# Fitting a minibinder to a helix and a strand edge

This site on bacterial 4a-hydroxytetrahydrobiopterin dehydratase poses two chemical problems at once. A helix displays oily phenylalanine rings, while the neighbouring strand offers backbone hydrogen bonds among charged side chains. The binder, a 77-residue miniprotein, faces both surfaces.

Target sequence: MWTEKDNRLQKTFKFKDFTQAFAFMTEVAFLAEKMNHHPDWRNVYNTVEISLSTHDAGNKVTEKDRQLAEAIDRLLSEKK

Starting binder: HLSFKERAEIYANYAVEIAKRYLGEGVELSTDLREVPDPYADTPEALKPNQRVFELTIYRVENGKRRKLVKFDFTLR

This is the structural model for those sequences.
């Protein structure tokens, strides 16, 4: 579940191992390029923390952030 | 037994395989991989000394020229 806090949408994703986390990050990177909107994230081993905001709107949450968040969630649900 | 750089290169190759699933198997790709400083080094969330950050850039190669597709960093331990 994405949490809206401090003008950011944030979600932490945990994977079985780093290989799965890495594949996810790679896929999200391509998704972000397709949508021309890029997340901030932090990866530590099998954990990926994603933070979304729109810099050119004053570092706040916009519809672009919500659309990317939805697309990221859809990416994981379609891999089931 | 593998170094951080060697392991990062294995993952860079894996990222190329993933990229081809998105772009097509016939696409020509190239990568740059470099170790970079911890972006959170000045925060309470700073990485431990046994963790390293790498930046991967993937390019599409067309007619001998490279166009950047994606760039992201990842952490190994």
């Amino acid at each position: 579940m994405w949490t809206e806090k401090d003008n950011r949408l944030q979600k932490t994703f945990k994977f079985k191992d780093f290989t799965q986390a890495f594949a996810f990050m790679t896929e999200v990177a391509f998704l972000a390029e397709k949508m021309n909107h890029h997340p901030d994230w932090r990866n530590v081993y099998n954990t990926v923390e994603i933070s979304l905001s729109t810099h050119d709107a004053g570092n706040k949450v916009t519809e672009k952030d919500r659309q990317l968040a939805e697309a990221i969630d859809r990416l994981l649900s379609e891999k089931k | 037994h593998l170094s951080f750089k060697e392991r990062a290169e294995i993952y860079a190759n894996y990222a190329v395989e993933i990229a081809k699933r998105y772009l097509g198997e016939g696409v020509e790709l190239s990568t740059d991989l470099r170790e970079v400083p911890d972006p959170y080094a000045d925060t309470p969330e700073a990485l431990k000394p046994n963790q390293r950050v790498f930046e991967l850039t993937i390019y599409r190669v067309e007619n001998g020229k490279r166009r950047k597709l994606v760039k992201f960093d990842f952490t190994l331990r």

All structures and binding outcomes here are predicted by computation, not measured in a laboratory.

At the start, the binder's first helix lies against the target helix, its third strand pairs with target Trp41 and Asn43, and a loop reaches target Arg42. Every change is made in the binder, and each variant is compared with the baseline, the best design so far.

## 1. Position 15

Problem: Say whether changing alanine 15 to glycine hurts or helps binding.

Solution: Neither, by prediction, so the baseline stays. On the binder helix, Ala15 rests against target Phe22, whereas glycine only grazes target Phe22 and Thr26. The methyl group seems to contribute little.

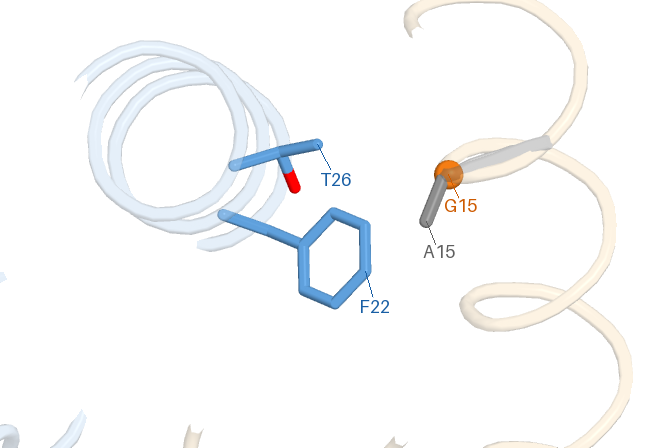
Alanine 15 (gray) to glycine (orange), with target Phe22 and Thr26 in blue. Dashes in these pictures mark polar contacts in a single prediction; the text follows the consensus of the predictions, so the two can differ.

## 2. Positions 22 and 45

Problem: Would you expect tyrosine 22 to leucine, with glutamate 45 to arginine, to destabilise the complex?

Solution: No, it is predicted to be stabilised, and this variant becomes the baseline. Helix position 22 trades contact with target Glu27 for Phe30, a natural partner for leucine. In the loop, Arg45 keeps the backbone hydrogen bond to target Arg42 but forms its salt bridge with target Glu49. Two positive charges now sit close together, perhaps offset by a new salt bridge from binder Asp38 to target Arg42. Neither change can be credited alone.

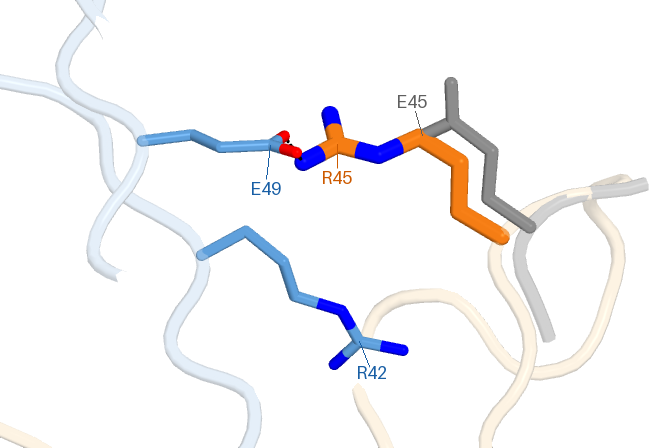
Glutamate 45 to arginine, with target Arg42 and Glu49.

## 3. Position 46

Problem: What does alanine 46 to proline do to binding?

Solution: It strengthens predicted binding and is carried forward. Either residue only brushes target Arg42, but binder Tyr40 gains a hydrogen bond to the backbone of target Trp41, and binder Gln51 and Thr75 reach target Val44. Binder Asp38 and Leu47 let go of target Arg42. Proline restricts the backbone and may settle the loop into a more useful shape.

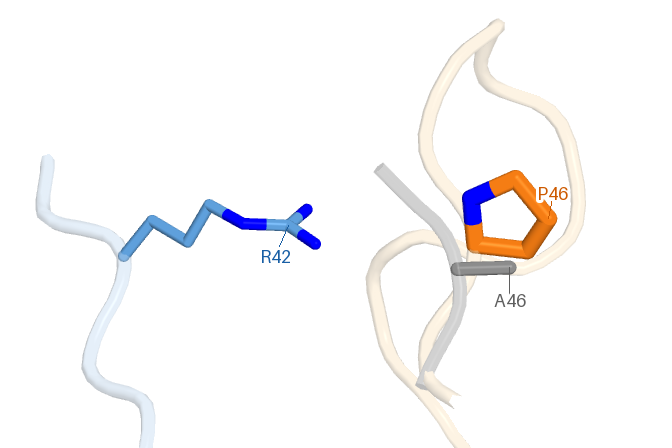
Alanine 46 to proline, with target Arg42.

## 4. Position 75

Problem: Does threonine 75 to valine strengthen the binder's hold?

Solution: No, modelled binding gets weaker, and the baseline stays. On the third strand, Thr75 hydrogen-bonds with target Asn43 and Tyr45 and touches target Val44. Valine retains only a backbone bond to Asn43. Since the two side chains are similar in shape, the missing hydroxyl is the likely cause.

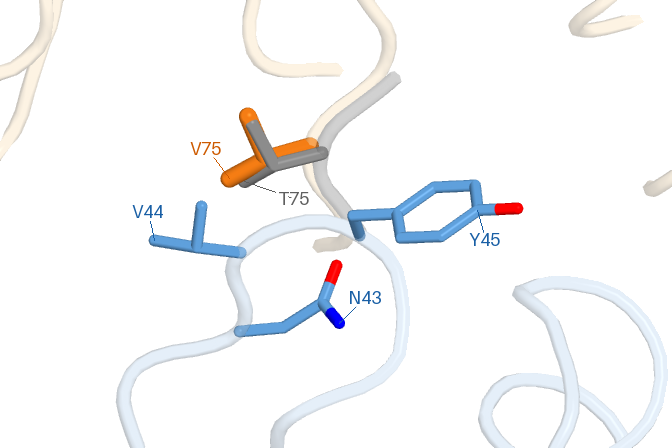
Threonine 75 to valine, with target Asn43, Val44 and Tyr45.

## 5. Positions 11 and 40

Problem: Would tyrosine 11 to aspartate, with tyrosine 40 to glutamate, likely compromise the hold?

Solution: Yes, a weaker hold is predicted, and both are dropped. On the helix, Asp11 loses tyrosine's packing and hydrogen bond with target Thr19 and puts a charge against target Phe18 and Phe22. In the loop, Glu40 gains a salt bridge to target Arg42 but loses the bond to target Trp41. The new charge pair apparently cannot cover the losses.

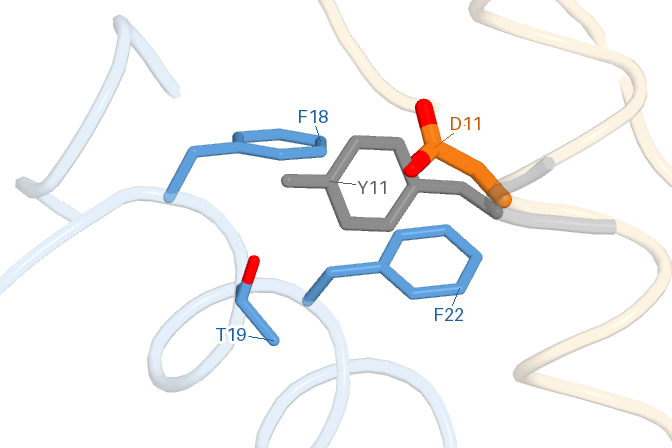
Tyrosine 11 to aspartate, with target Phe18, Thr19 and Phe22.

## 6. Position 14

Problem: Say whether tyrosine 14 to methionine hurts or helps binding.

Solution: Neither, as computed, and the baseline stays. From the binder helix, methionine still covers target Thr19 and Ala23 but no longer reaches target Phe22, suggesting that this contact is dispensable.

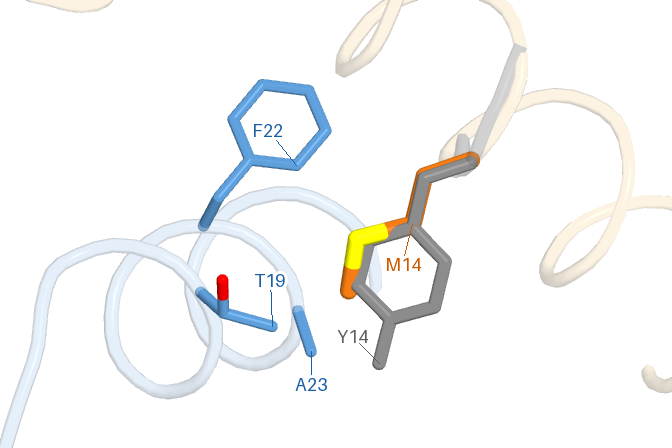
Tyrosine 14 to methionine, with target Thr19, Phe22 and Ala23.

## 7. Position 77

Problem: Would you expect arginine 77 to phenylalanine to destabilise the complex?

Solution: Yes, the modelled complex is less stable, so arginine stays. Both versions of the binder's terminal residue lie against target Tyr45. With phenylalanine, however, binder Gln51 and Thr75 leave target Val44, and Thr75 no longer packs against target Asn43. The cost may lie in disturbing these neighbours.

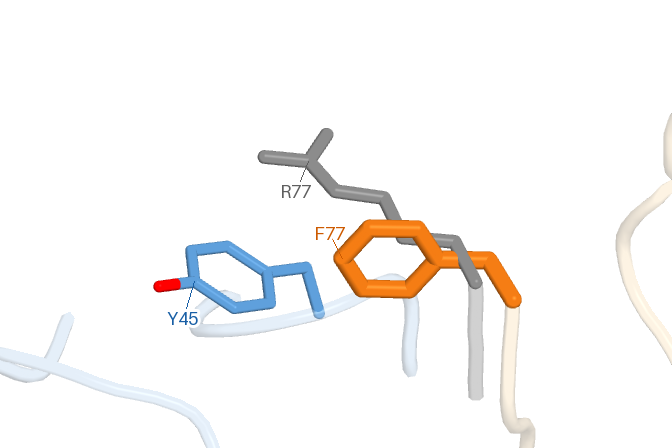
Arginine 77 to phenylalanine, with target Tyr45.

## 8. Positions 23 and 70

Problem: What does leucine 23 to glutamine, with valine 70 to leucine, do to binding?

Solution: It weakens predicted binding, and neither is kept. On the helix, Gln23 presses a polar side chain against target Phe30, which leucine only skims. On the third strand, Leu70 keeps target Ala29 and Phe30 but loses Glu33, and binder Ile58 also leaves Phe30. Either change could upset the fit around that ring.

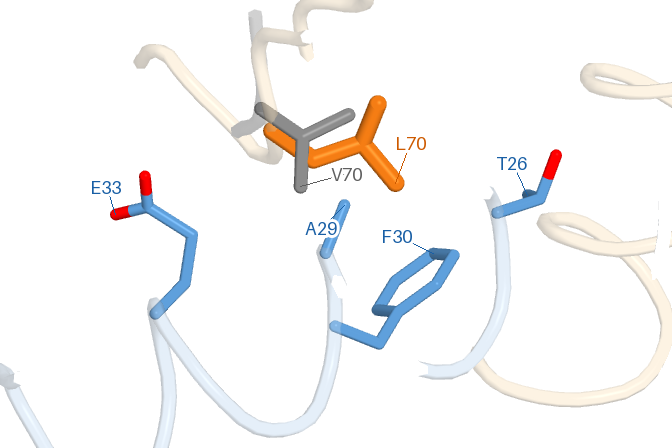
Valine 70 to leucine, with target Thr26, Ala29, Phe30 and Glu33.

## 9. Positions 73 and 75

Problem: Does aspartate 73 to lysine, with threonine 75 to valine, strengthen the hold?

Solution: No, predicted binding stays roughly where it is, as does the baseline. Lys73 keeps the bond to target Trp41, which uses the binder's backbone. Val75 again loses two hydrogen bonds, though here it still packs against target Asn43. Valine alone fares worse, so lysine may compensate, but the contacts do not clearly show how.

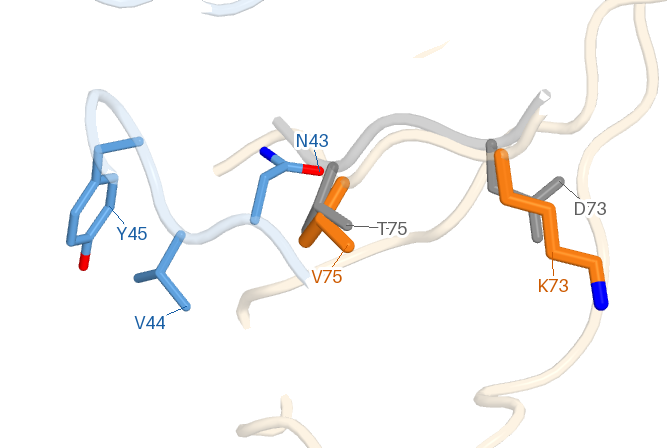
Threonine 75 to valine and aspartate 73 to lysine, with target Asn43, Val44 and Tyr45.

## 10. Positions 56 and 70

Problem: Would leucine 56 to tyrosine, with valine 70 to alanine, likely compromise the hold?

Solution: Yes, the hold is expected to loosen, and both are dropped. Position 56, on the second strand, loses its faint contact with target Phe22. Ala70 still meets target Ala29 and Phe30, while binder Lys68 takes over its contact with target Glu33. Thinner hydrophobic cover or tyrosine's bulk could be responsible.

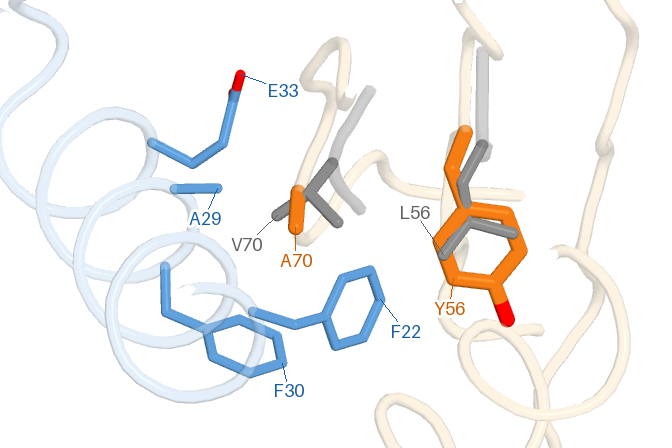
Valine 70 to alanine and leucine 56 to tyrosine, with target Phe22, Ala29, Phe30 and Glu33.

## 11. Position 11

Problem: Say whether tyrosine 11 to isoleucine hurts or helps binding.

Solution: It hurts predicted binding, so tyrosine stays. Isoleucine touches target Phe18 and Phe22 but, like aspartate, loses the packing and hydrogen bond with target Thr19. Binder Phe72 and Thr75 also lose some packing. Hydrophobicity alone seems insufficient here, and tyrosine's reach and hydroxyl probably matter.

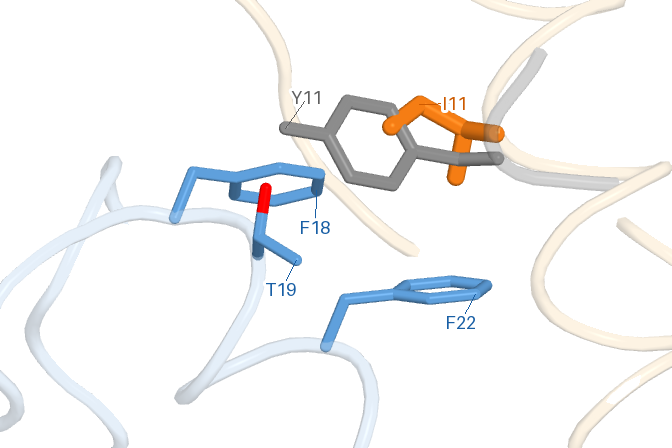
Tyrosine 11 to isoleucine, with target Phe18, Thr19 and Phe22.

## 12. Position 15

Problem: Would you expect alanine 15 to arginine to destabilise the complex?

Solution: Yes, the prediction is far worse, and the change is dropped. No reliable bound arrangement emerges, so arginine's contacts are unknown. A long, charged side chain probably cannot fit where alanine meets target Phe22.

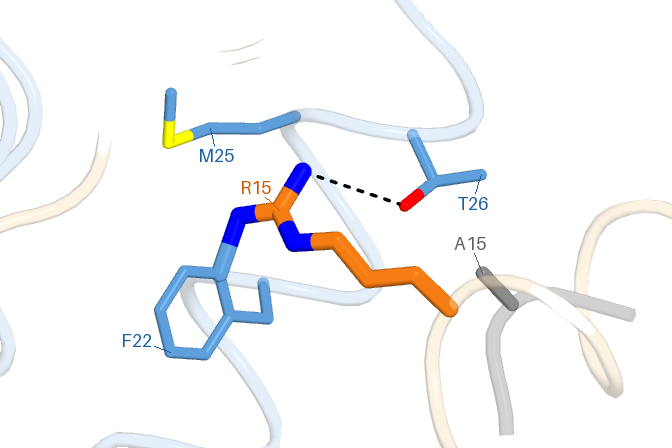
Alanine 15 to arginine, with target Phe22, Met25 and Thr26.

## 13. Position 45

Problem: What does arginine 45 to aspartate do to binding?

Solution: It greatly weakens computed binding, so arginine stays. Aspartate makes no lasting target contact, giving up the backbone bond and packing with target Arg42 and the salt bridge with target Glu49. Binder Tyr40, Gln51 and Thr75 lose contacts too, suggesting a wider shift of the loop.

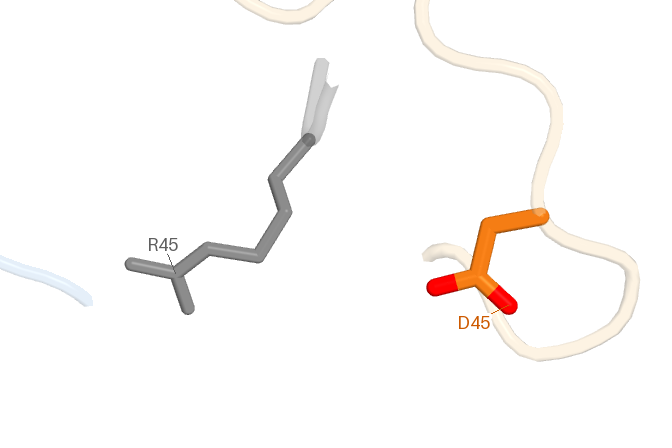
Arginine 45 to aspartate, with the old binder laid onto the new pose and no target residue near enough to draw.

## 14. Position 15

Problem: Does alanine 15 to phenylalanine strengthen the hold?

Solution: No, predicted binding gets far weaker, and alanine stays. The ring reaches target Thr26 and Phe30 as well as Phe22, but binder Ile58 and Leu69 lose Phe30, and binder Phe72 loses Thr26. Together with the glycine and arginine variants, this suggests a tight space where bulk pushes neighbours off the target.

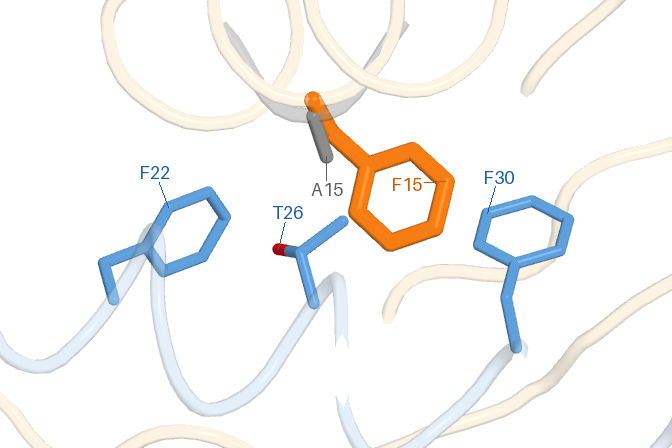
Alanine 15 to phenylalanine, with target Phe22, Thr26 and Phe30.

## 15. Position 53

Problem: Would valine 53 to alanine likely compromise the hold?

Solution: Unlikely; the hold is predicted to tighten, and this variant becomes the baseline. Neither residue at this second-strand position steadily touches the target. Binder Phe74 gains target Met25, binder Tyr40 moves its hydrogen bond from the backbone of target Trp41 to that of Asn43, and binder Thr75 loses its packing against Asn43. A smaller side chain may let the binder settle differently.

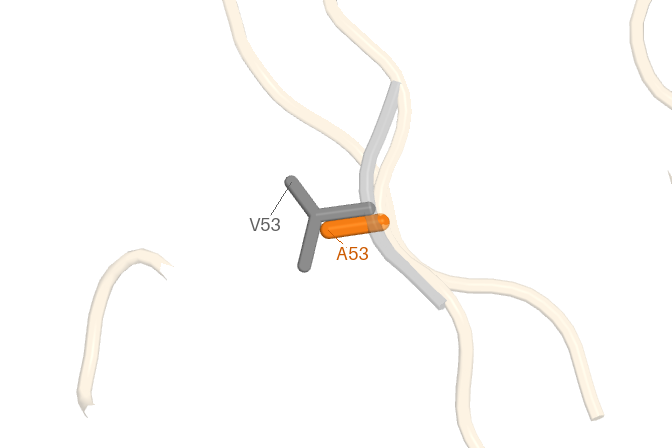
Valine 53 to alanine, with no target residue near enough to draw.

## 16. Position 45

Problem: Say whether arginine 45 to asparagine hurts or helps binding.

Solution: It hurts modelled binding severely and is dropped. Asparagine loses target Arg42 and Glu49, and the backbone bond from binder Asp73 to target Trp41 also goes. Because asparagine is neutral, aspartate's result is probably not about negative charge alone. Both lack arginine's length and positive tip.

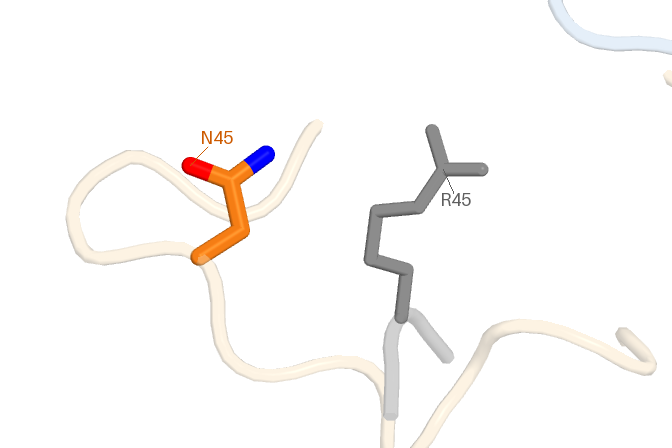
Arginine 45 to asparagine, with the old binder laid onto the new pose and no target residue near enough to draw.

## 17. Positions 40 and 72

Problem: Would you expect tyrosine 40 to leucine, with phenylalanine 72 to tryptophan, to destabilise the complex?

Solution: Yes, a large loss of stability is predicted, and neither is kept. Leu40 still touches target Arg42 but has no hydroxyl for the backbone of target Asn43. On the third strand, Trp72 meets the same target residues as phenylalanine, yet binder Phe74 leaves target Met25, and binder Gln51 and Thr75 leave target Val44. The lost bond, the larger ring or both may be responsible.

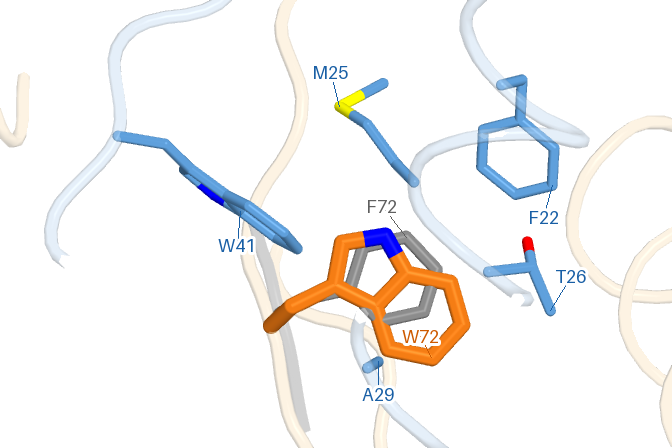
Phenylalanine 72 to tryptophan, with target Phe22, Met25, Thr26, Ala29 and Trp41.

## 18. Position 18

Problem: What does isoleucine 18 to valine do to binding?

Solution: Nothing notable; predicted binding holds steady, and the baseline stays. Both branched residues reach from the binder helix to target Ala23 and Thr26, so isoleucine's extra carbon appears unnecessary.

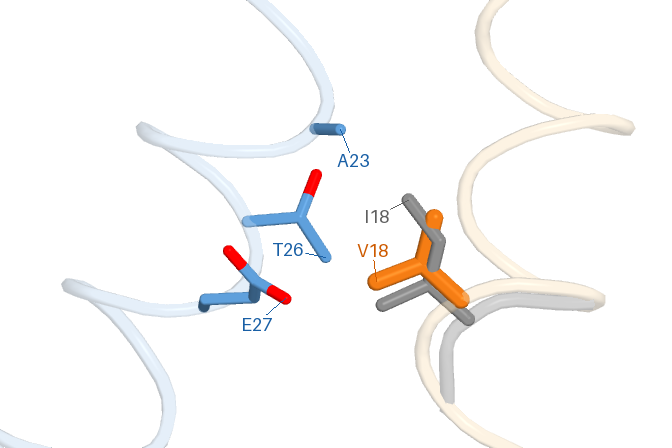
Isoleucine 18 to valine, with target Ala23, Thr26 and Glu27.

## 19. Position 14

Problem: Does tyrosine 14 to histidine strengthen the hold?

Solution: No, computed binding is about the same, and tyrosine stays. Histidine gives up target Thr19 and Ala23 and only grazes Phe22. As with methionine, lost contacts cost little, suggesting that this position bears little of the load.

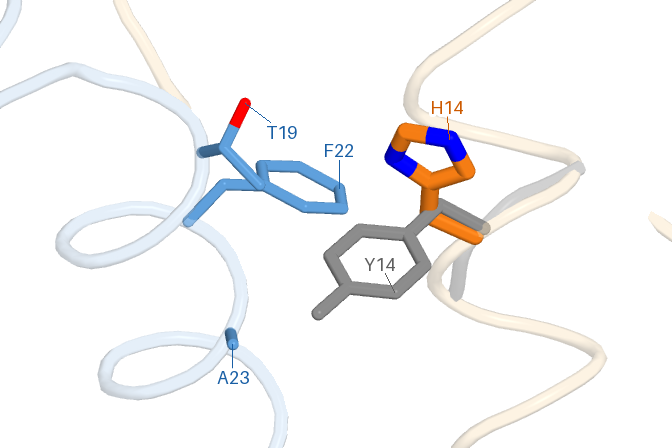
Tyrosine 14 to histidine, with target Thr19, Phe22 and Ala23.

## What this target wants from a binder

The best design is variant 15, combining tyrosine 22 to leucine, glutamate 45 to arginine, alanine 46 to proline and valine 53 to alanine. It is predicted to bind far better than the start, with a confidently modelled interface.

Final binder: HLSFKERAEIYANYAVEIAKRLLGEGVELSTDLREVPDPYADTPRPLKPNQRAFELTIYRVENGKRRKLVKFDFTLR

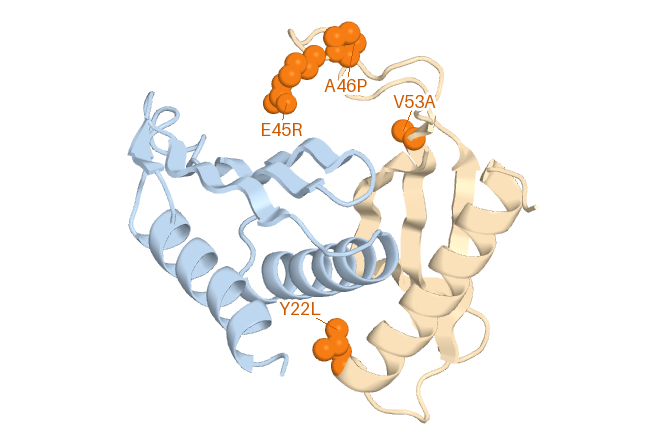
The final complex, with the target pale blue, the binder pale orange and side chains that differ from the start as orange spheres.

Against the target helix, the predictions favor closely fitted hydrophobic side chains. Binder Tyr11 covers target Phe18 and Phe22 while hydrogen-bonding to Thr19, and binder Phe72 and Phe74 add aromatic packing. Binder Leu22, Leu23, Ile58, Leu69 and Val70 surround target Phe30. Binder position 15 does best when small, whereas positions 14 and 18 tolerate the changes tried.

Along the target strand, the predictions favor backbone pairing through binder positions 73 and 75, with threonine at 75, tyrosine at 40 and arginine at 77. They also favor binder Arg45 reaching target Arg42 and Glu49, with apparently indirect help from binder Pro46 and Ala53.

They argue most strongly against bulk at binder position 15, short polar residues at 45, and leucine at 40 combined with tryptophan at 72. Replacing binder Tyr11 also looks costly, as may resizing Val70, though that is tested only alongside other changes.